Interviewer: A lone tyrosine sits in a loop beside the helices of this site, on a response regulatory domain-containing protein from Bacillota. The binder is a nanobody, numbered sequentially rather than by an antibody scheme.

Target: MAKILIAEDEEVLRMLLVDTLEDEGHELDEAADGQEAINQIMENDYDLILLDYMMPLFTGLEVIEQVRKVPEKAGVKIMMVSAKSQQSDKERVLQSGADYFVAKPYSPLDIVQRIEDILNEES

Starting nanobody: EVQLVESGGGLVQPGGSLTLSCAASGFTDSDPEFAWYRQAPGKKRELVAYIAYGGETYYMKSVKGRFTISRDNAKNSVYLQMNSLRAEDTAVYYCAAVFWDINRTYWGQGTLVTVSS

Folding the sequences together gives this model.
């Protein structure tokens, strides 16, 4: 249905996100750090990138900054996923070019529903 | 120190049932979410079922309708009821506690389930 990149350095959390989204019929690629994320984004066309805020090598913010410098990637949807909530980080993330920010723990069903909403969004 | 101890694995015939248990300890002011994963020989570890702190569940399609995950918050325990077992269900089953707020996951040692005639 959609091609999605999951950029999360914690293996189990990455496995959880990938497994739930593949079970729903999406095509998933994985990145374990910010450099892998940048490389894959530059080499592939994704409908959505789920990007962890804190990653080795390049943070989620640094990944967004690199991606948005490339005109061909300017339209890719980026959701920042973070353990941090309702702090000034949200403003920094949105100013950097992320389209969505999700800060609280939630079930795989909540992630899947948000992705379905994003992929079907009219605006 | 967070510890997870699985039990209930064993040898069972196709069509049979097993209940796996996982006792979690070592945390007092956290609210983890729990999952069961499994790893079959020659395959990567895969999600089986997930349960949120508030009780919402998710099942992979391969086990939906046959497996039931549940939790007892008072005992910090999580369970997997496995029914209508098939040879494909043979794997080492792992309990995981997922702390999304600190980006940490803790694993148990695993319990072997063998489905064979």
């Amino acid at each position: 249905m959609a091609k999605i990149l999951i950029a999360e350095d914690e293996e189990v959390l990455r496995m959880l996100l990938v497994d739930t989204l593949e079970d729903e019929g999406h095509e998933l690629d994985e990145a374990a750090d910010g450099q892998e994320a940048i490389n894959q984004i530059m080499e592939n066309d994704y409908d959505l990138i789920l990007l962890d805020y804190m990653m080795p090598l390049f943070t989620g913010l640094e990944v967004i900054e690199q991606v948005r410098k490339v005109p061909e990637k300017a339209g890719v949807k980026i959701m920042m996923v973070s353990a941090k909530s309702q702090q000034s980080d949200k403003e920094r993330v949105l100013q950097s070019g992320a389209d969505y920010f999700v800060a609280k723990p939630y079930s795989p069903l909540d992630i899947v529903q948000r992705i379905e909403d994003i992929l079907n969004e009219e605006s | 120190e967070v510890q997870l101890v699985e039990s209930g694995g064993g040898l069972v015939q196709p069509g049979g049932s097993l209940t796996l248990s996982c006792a979690a300890s070592g945390f007092t002011d956290s609210d983890p979410e729990f999952a069961w994963y499994r790893q079959a020989p020659g395959k990567k570890r895969e999600l089986v079922a997930y349960i949120a702190y508030g009780g919402e569940t998710y099942y992979m399609k391969s086990v939906k309708g046959r497996f039931t995950i549940s939790r007892d918050n008072a005992k910090n325990s999580v369970y997997l009821q496995m029914n209508s077992l098939r040879a494909e269900d043979t794997a080492v089953y792992y309990c995981a506690a997922v702390f999304w707020d600190i980006n940490r996951t803790y694993w148990g040692q695993g319990t072997l389930v063998t489905v064979s005639s």

How do they meet?

Designer: The nanobody's framework lies along the target helix bearing V12, M15 and L16, while CDR2 and CDR3 reach toward the loop holding that tyrosine, Y106. All structures and effects on binding described here are computed predictions, not laboratory measurements.

Interviewer: The first step is E33D in CDR1, where the glutamate grazes target Y106 and S107. What happens?

Designer: It is expected to enhance affinity, and is carried forward. D33 has no stable target contact, and binder Y58 loses its hydrogen bond to target D23, so the contacts don't explain the gain.

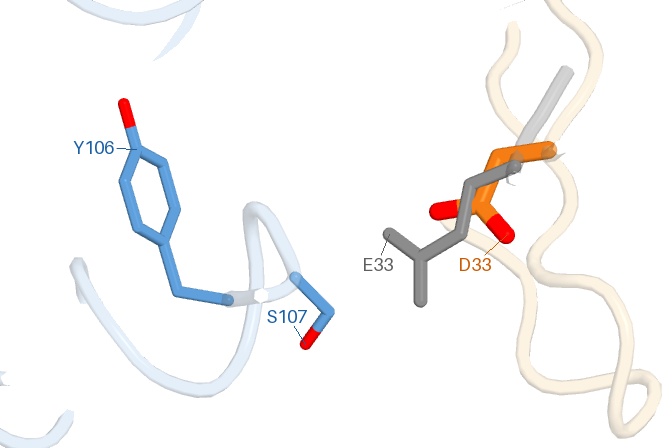
E33D near target Y106 and S107, with the old side chain gray, the new orange and target residues blue. These views use one predicted model apiece and draw its polar contacts as dashes; the text goes by what most predictions agree on, which may be fewer bonds.

Interviewer: And A52T, at a CDR2 alanine with no lasting target contact?

Designer: Predicted affinity rises, so the edit stays. T52 brushes target S107, and binder N103 gains a hydrogen bond to target K104. The larger side chain may help seat the loop.

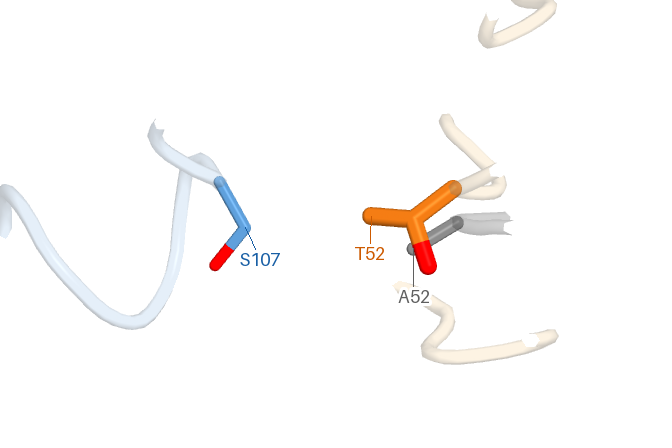
A52T beside target S107.

Interviewer: What about N103F, replacing that hydrogen-bonding asparagine in CDR3?

Designer: Against the best design so far, it is expected to reduce affinity sharply, and is dropped. Phenylalanine rests against target A83 and K104, but its ring cannot make the hydrogen bond, probably a poor trade.

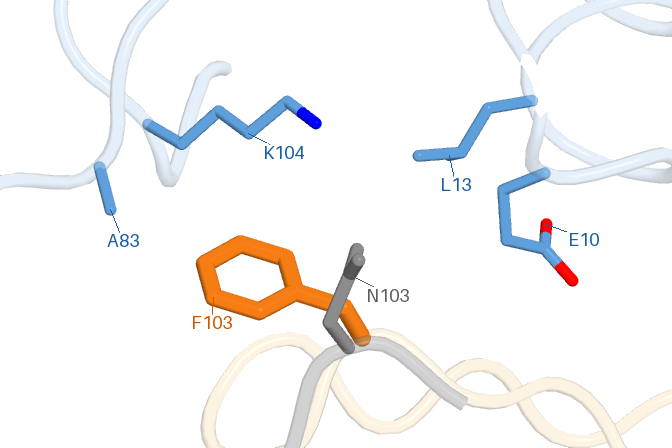
N103F among target E10, L13, A83 and K104.

Interviewer: CDR3's W100 lies against target L13, K104, P105 and Y106. How does W100V fare?

Designer: A large loss of affinity is predicted, so tryptophan remains. Valine reaches only target P108, while binder Y58 loses that same proline and binder N103 loses its bond to target K104. Valine seems too small to span the patch.

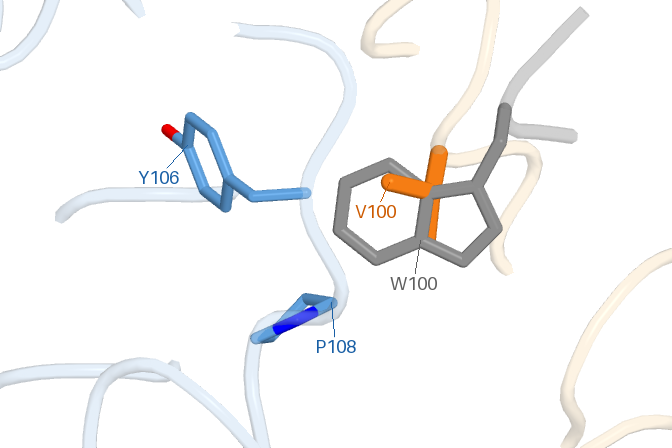
W100V near target Y106 and P108, with the old binder overlaid on the new pose.

Interviewer: And Y50I, where the CDR2 tyrosine meets target L16 and P108?

Designer: That is expected to reduce affinity greatly, and is set aside. Isoleucine keeps both contacts and binder Y58 regains its bond to target D23, but binder L47 leaves target L16. The branched shape may disturb neighboring packing.

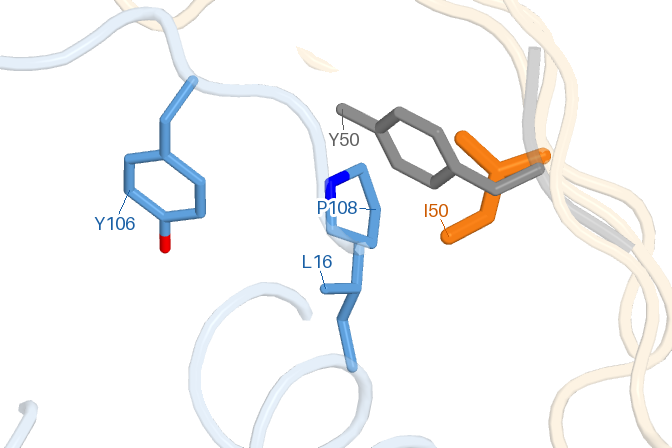
Y50I with target L16, Y106 and P108.

Interviewer: A96 in CDR3 just reaches target V12. What does A96I do?

Designer: Expected affinity hardly moves, and alanine stays. Isoleucine still only skims V12, and binder R45 loses contact with target M15. The extra bulk apparently adds no useful packing.

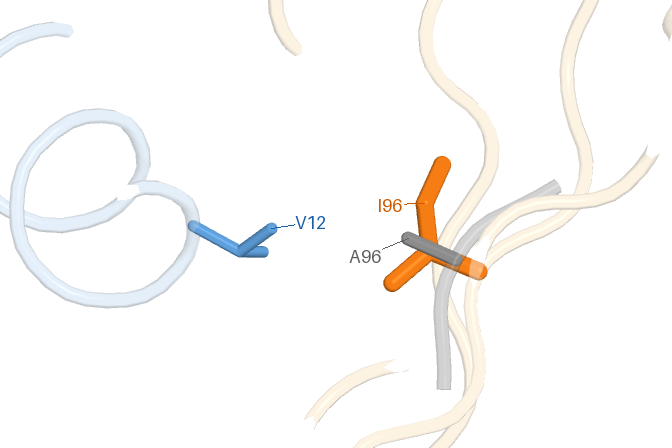
A96I beside target V12.

Interviewer: Back at the tyrosine against target L16 and P108, what of Y50R?

Designer: Modelled affinity falls steeply, so it is not kept. The complex cannot be placed reliably, leaving the new contacts unknown. A charge probably suits this nonpolar patch poorly.

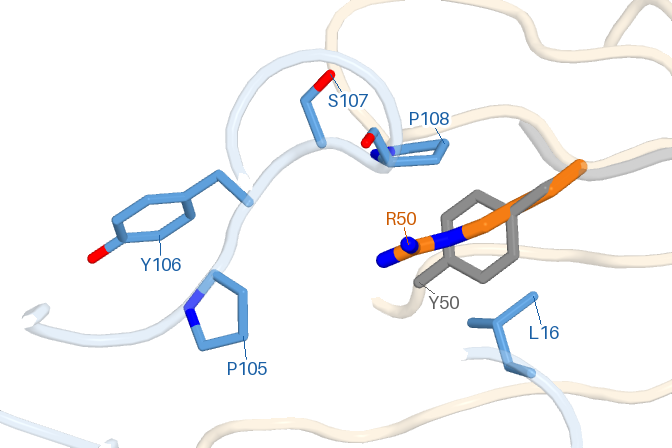
Y50R with target L16, P105, Y106, S107 and P108.

Interviewer: R104G removes a CDR3 side chain that lightly touches target E10. The result?

Designer: It is expected to enhance affinity, and joins E33D/A52T in the best design so far. Glycine makes no persistent contact, but neighboring T105 now packs against target E10. Less bulk or a freer backbone may let the loop settle.

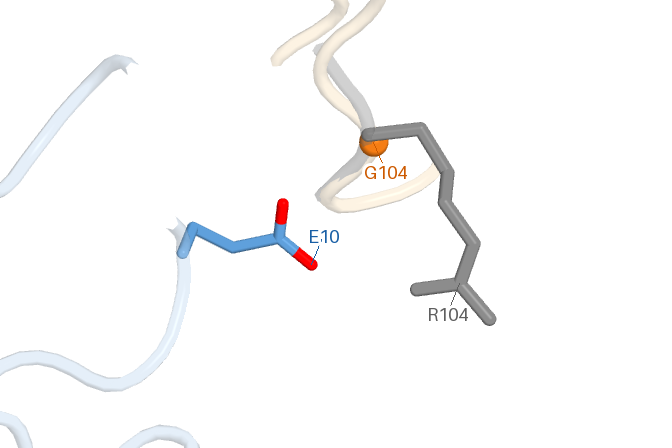
R104G beside target E10.

Interviewer: E56 in CDR2 hydrogen-bonds to target S107, leans on L109 and sits near the like-charged D110. What follows from E56V?

Designer: Predicted affinity is about level, so glutamate stays. Valine only grazes target L109. Relief from repulsion may offset the lost bond.

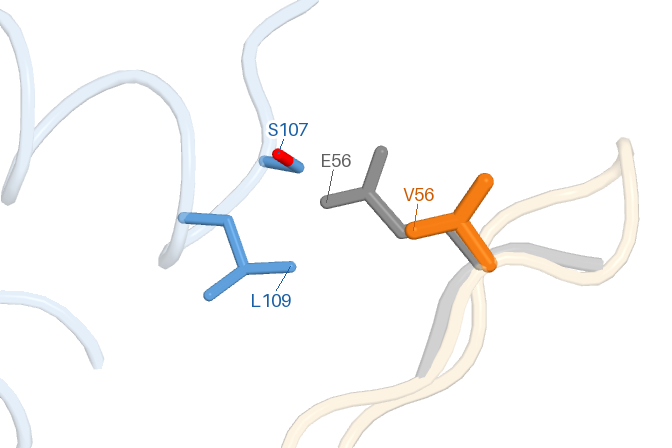
E56V near target S107 and L109.

Interviewer: And E56S, replacing the same glutamate?

Designer: Again no real change is expected, and it is not adopted. Serine holds no target contact, though binder K44 gains a salt bridge to target E22. The glutamate's contacts appear dispensable.

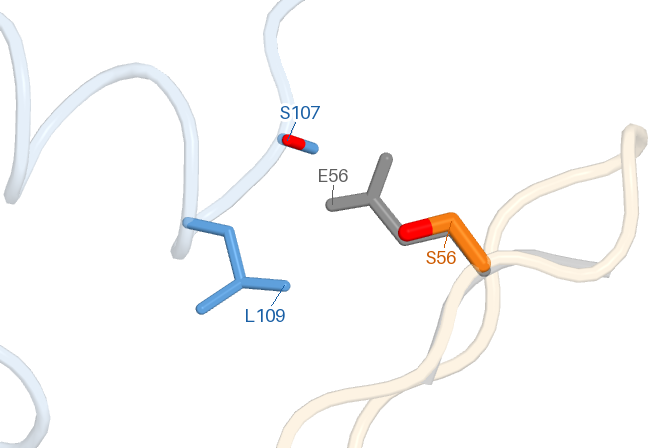
E56S near target S107 and L109.

Interviewer: What about T52S, at the threonine brushing target S107?

Designer: It is expected to reduce affinity, so threonine is retained. Serine loses that touch, and binder E56 comes away from target L109. Since alanine also does less well, threonine's branch may support local packing.

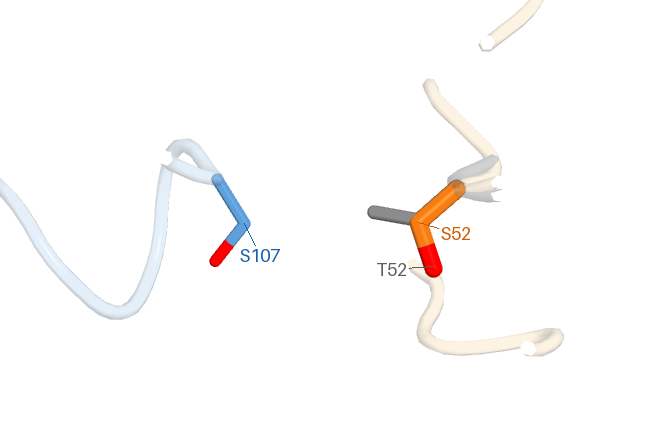
T52S beside target S107.

Interviewer: W100Y changes the ring lying on target L13, K104, P105 and Y106. How does it compare?

Designer: Predicted affinity drops heavily, and W100 stays. Tyrosine keeps the other partners but misses target Y106. Binder A96, V98 and T105 also lose their packing on target V12, L13 and E10, respectively. With valine failing too, tryptophan's broad ring probably seats the whole loop.

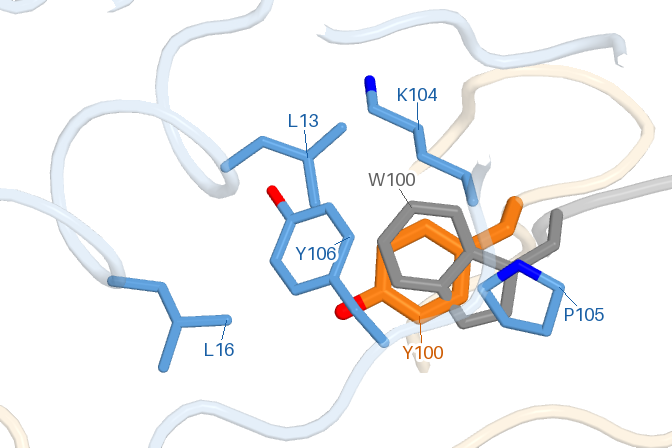
W100Y among target L13, L16, K104, P105 and Y106.

Interviewer: CDR3's T105 hydrogen-bonds to target E10 and nestles against E10, V12 and L13. What does T105G bring?

Designer: Little difference in expected affinity, so threonine remains. Glycine bonds to target E10 through its backbone, which may compensate, although binder E56 and Y58 lose target L109, and binder A96 loses target V12.

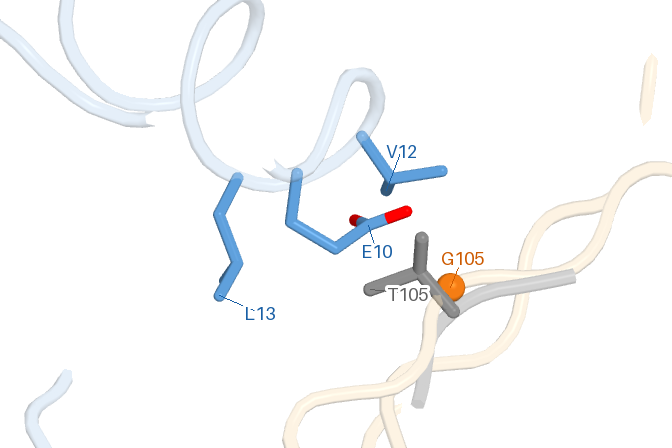
T105G with target E10, V12 and L13.

Interviewer: And T105I, starting from those same threonine contacts?

Designer: This step is expected to reduce affinity substantially, and is discarded. Isoleucine touches only target V12. Binder Y37 loses its bond to the V12 backbone, and binder A96 and V98 lose their packing. Unlike threonine or glycine, isoleucine makes no bond to target E10, and it may crowd the site.

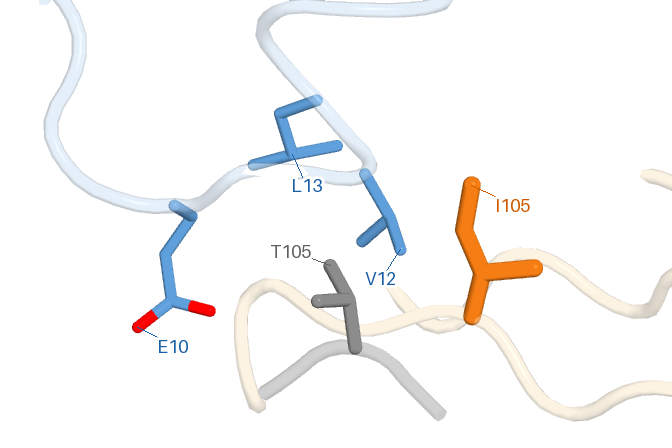
T105I with target E10, V12 and L13.

Interviewer: What does Y50P do at the tyrosine covering target L16 and P108?

Designer: It leaves predicted affinity roughly unchanged, and tyrosine stays. Proline keeps both contacts, while binder Y37 loses its bond to the target's L16 backbone. Isoleucine keeps both too, in an earlier design, so contacts alone don't explain their different outcomes.

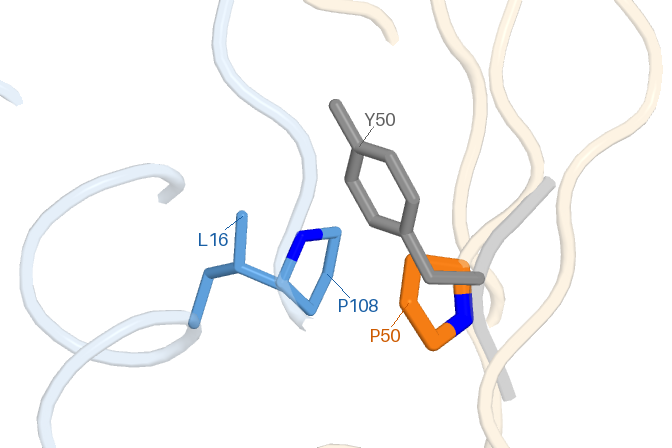
Y50P against target L16 and P108.

Interviewer: With G104 in place, binder N103 only skims target E10 and K104. How does N103F fare here?

Designer: It is expected to reduce affinity, less severely than before, and is left out. The ring lies against target A83. Perhaps the cost is smaller because there is now no hydrogen bond to lose.

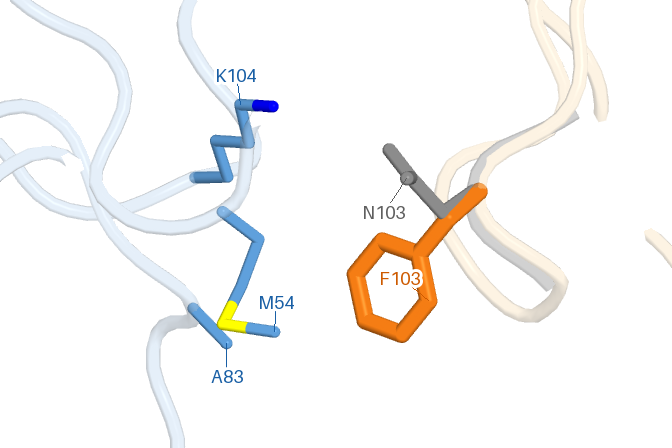
N103F near target M54, A83 and K104.

Interviewer: Which design ranks highest overall?

Designer: The one carrying E33D/A52T/R104G, which together are expected to enhance affinity greatly over the start. Its interface is predicted with confidence.

Final nanobody: EVQLVESGGGLVQPGGSLTLSCAASGFTDSDPDFAWYRQAPGKKRELVAYITYGGETYYMKSVKGRFTISRDNAKNSVYLQMNSLRAEDTAVYYCAAVFWDINGTYWGQGTLVTVSS

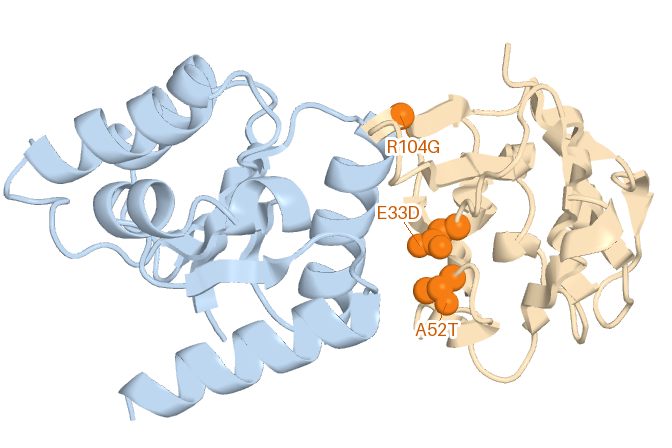
The final complex, with the target pale blue, the binder pale orange and side chains that differ from the start as orange spheres.

Interviewer: So what does this target want from a binder?

Designer: The predictions favor tryptophan at binder position 100, bridging target L13 and the loop from K104 to Y106. Position 50 covers target L16 and P108, accepting tyrosine or proline but faring badly with isoleucine or arginine. Framework residues Y37, R45, L47, M60, K61 and W107, with CDR2's Y58, line the target helix from E11 to E24, though no edit tests them directly.

Around that core, the predictions prefer aspartate at binder position 33, threonine at 52 and glycine at 104, despite their having little direct contact. They favor a small residue at 105 that can hydrogen-bond to target E10, while 56 and 96 tolerate the replacements tried. They argue against shrinking W100, or placing phenylalanine at 103 or isoleucine at 105, near the charged edge of the site.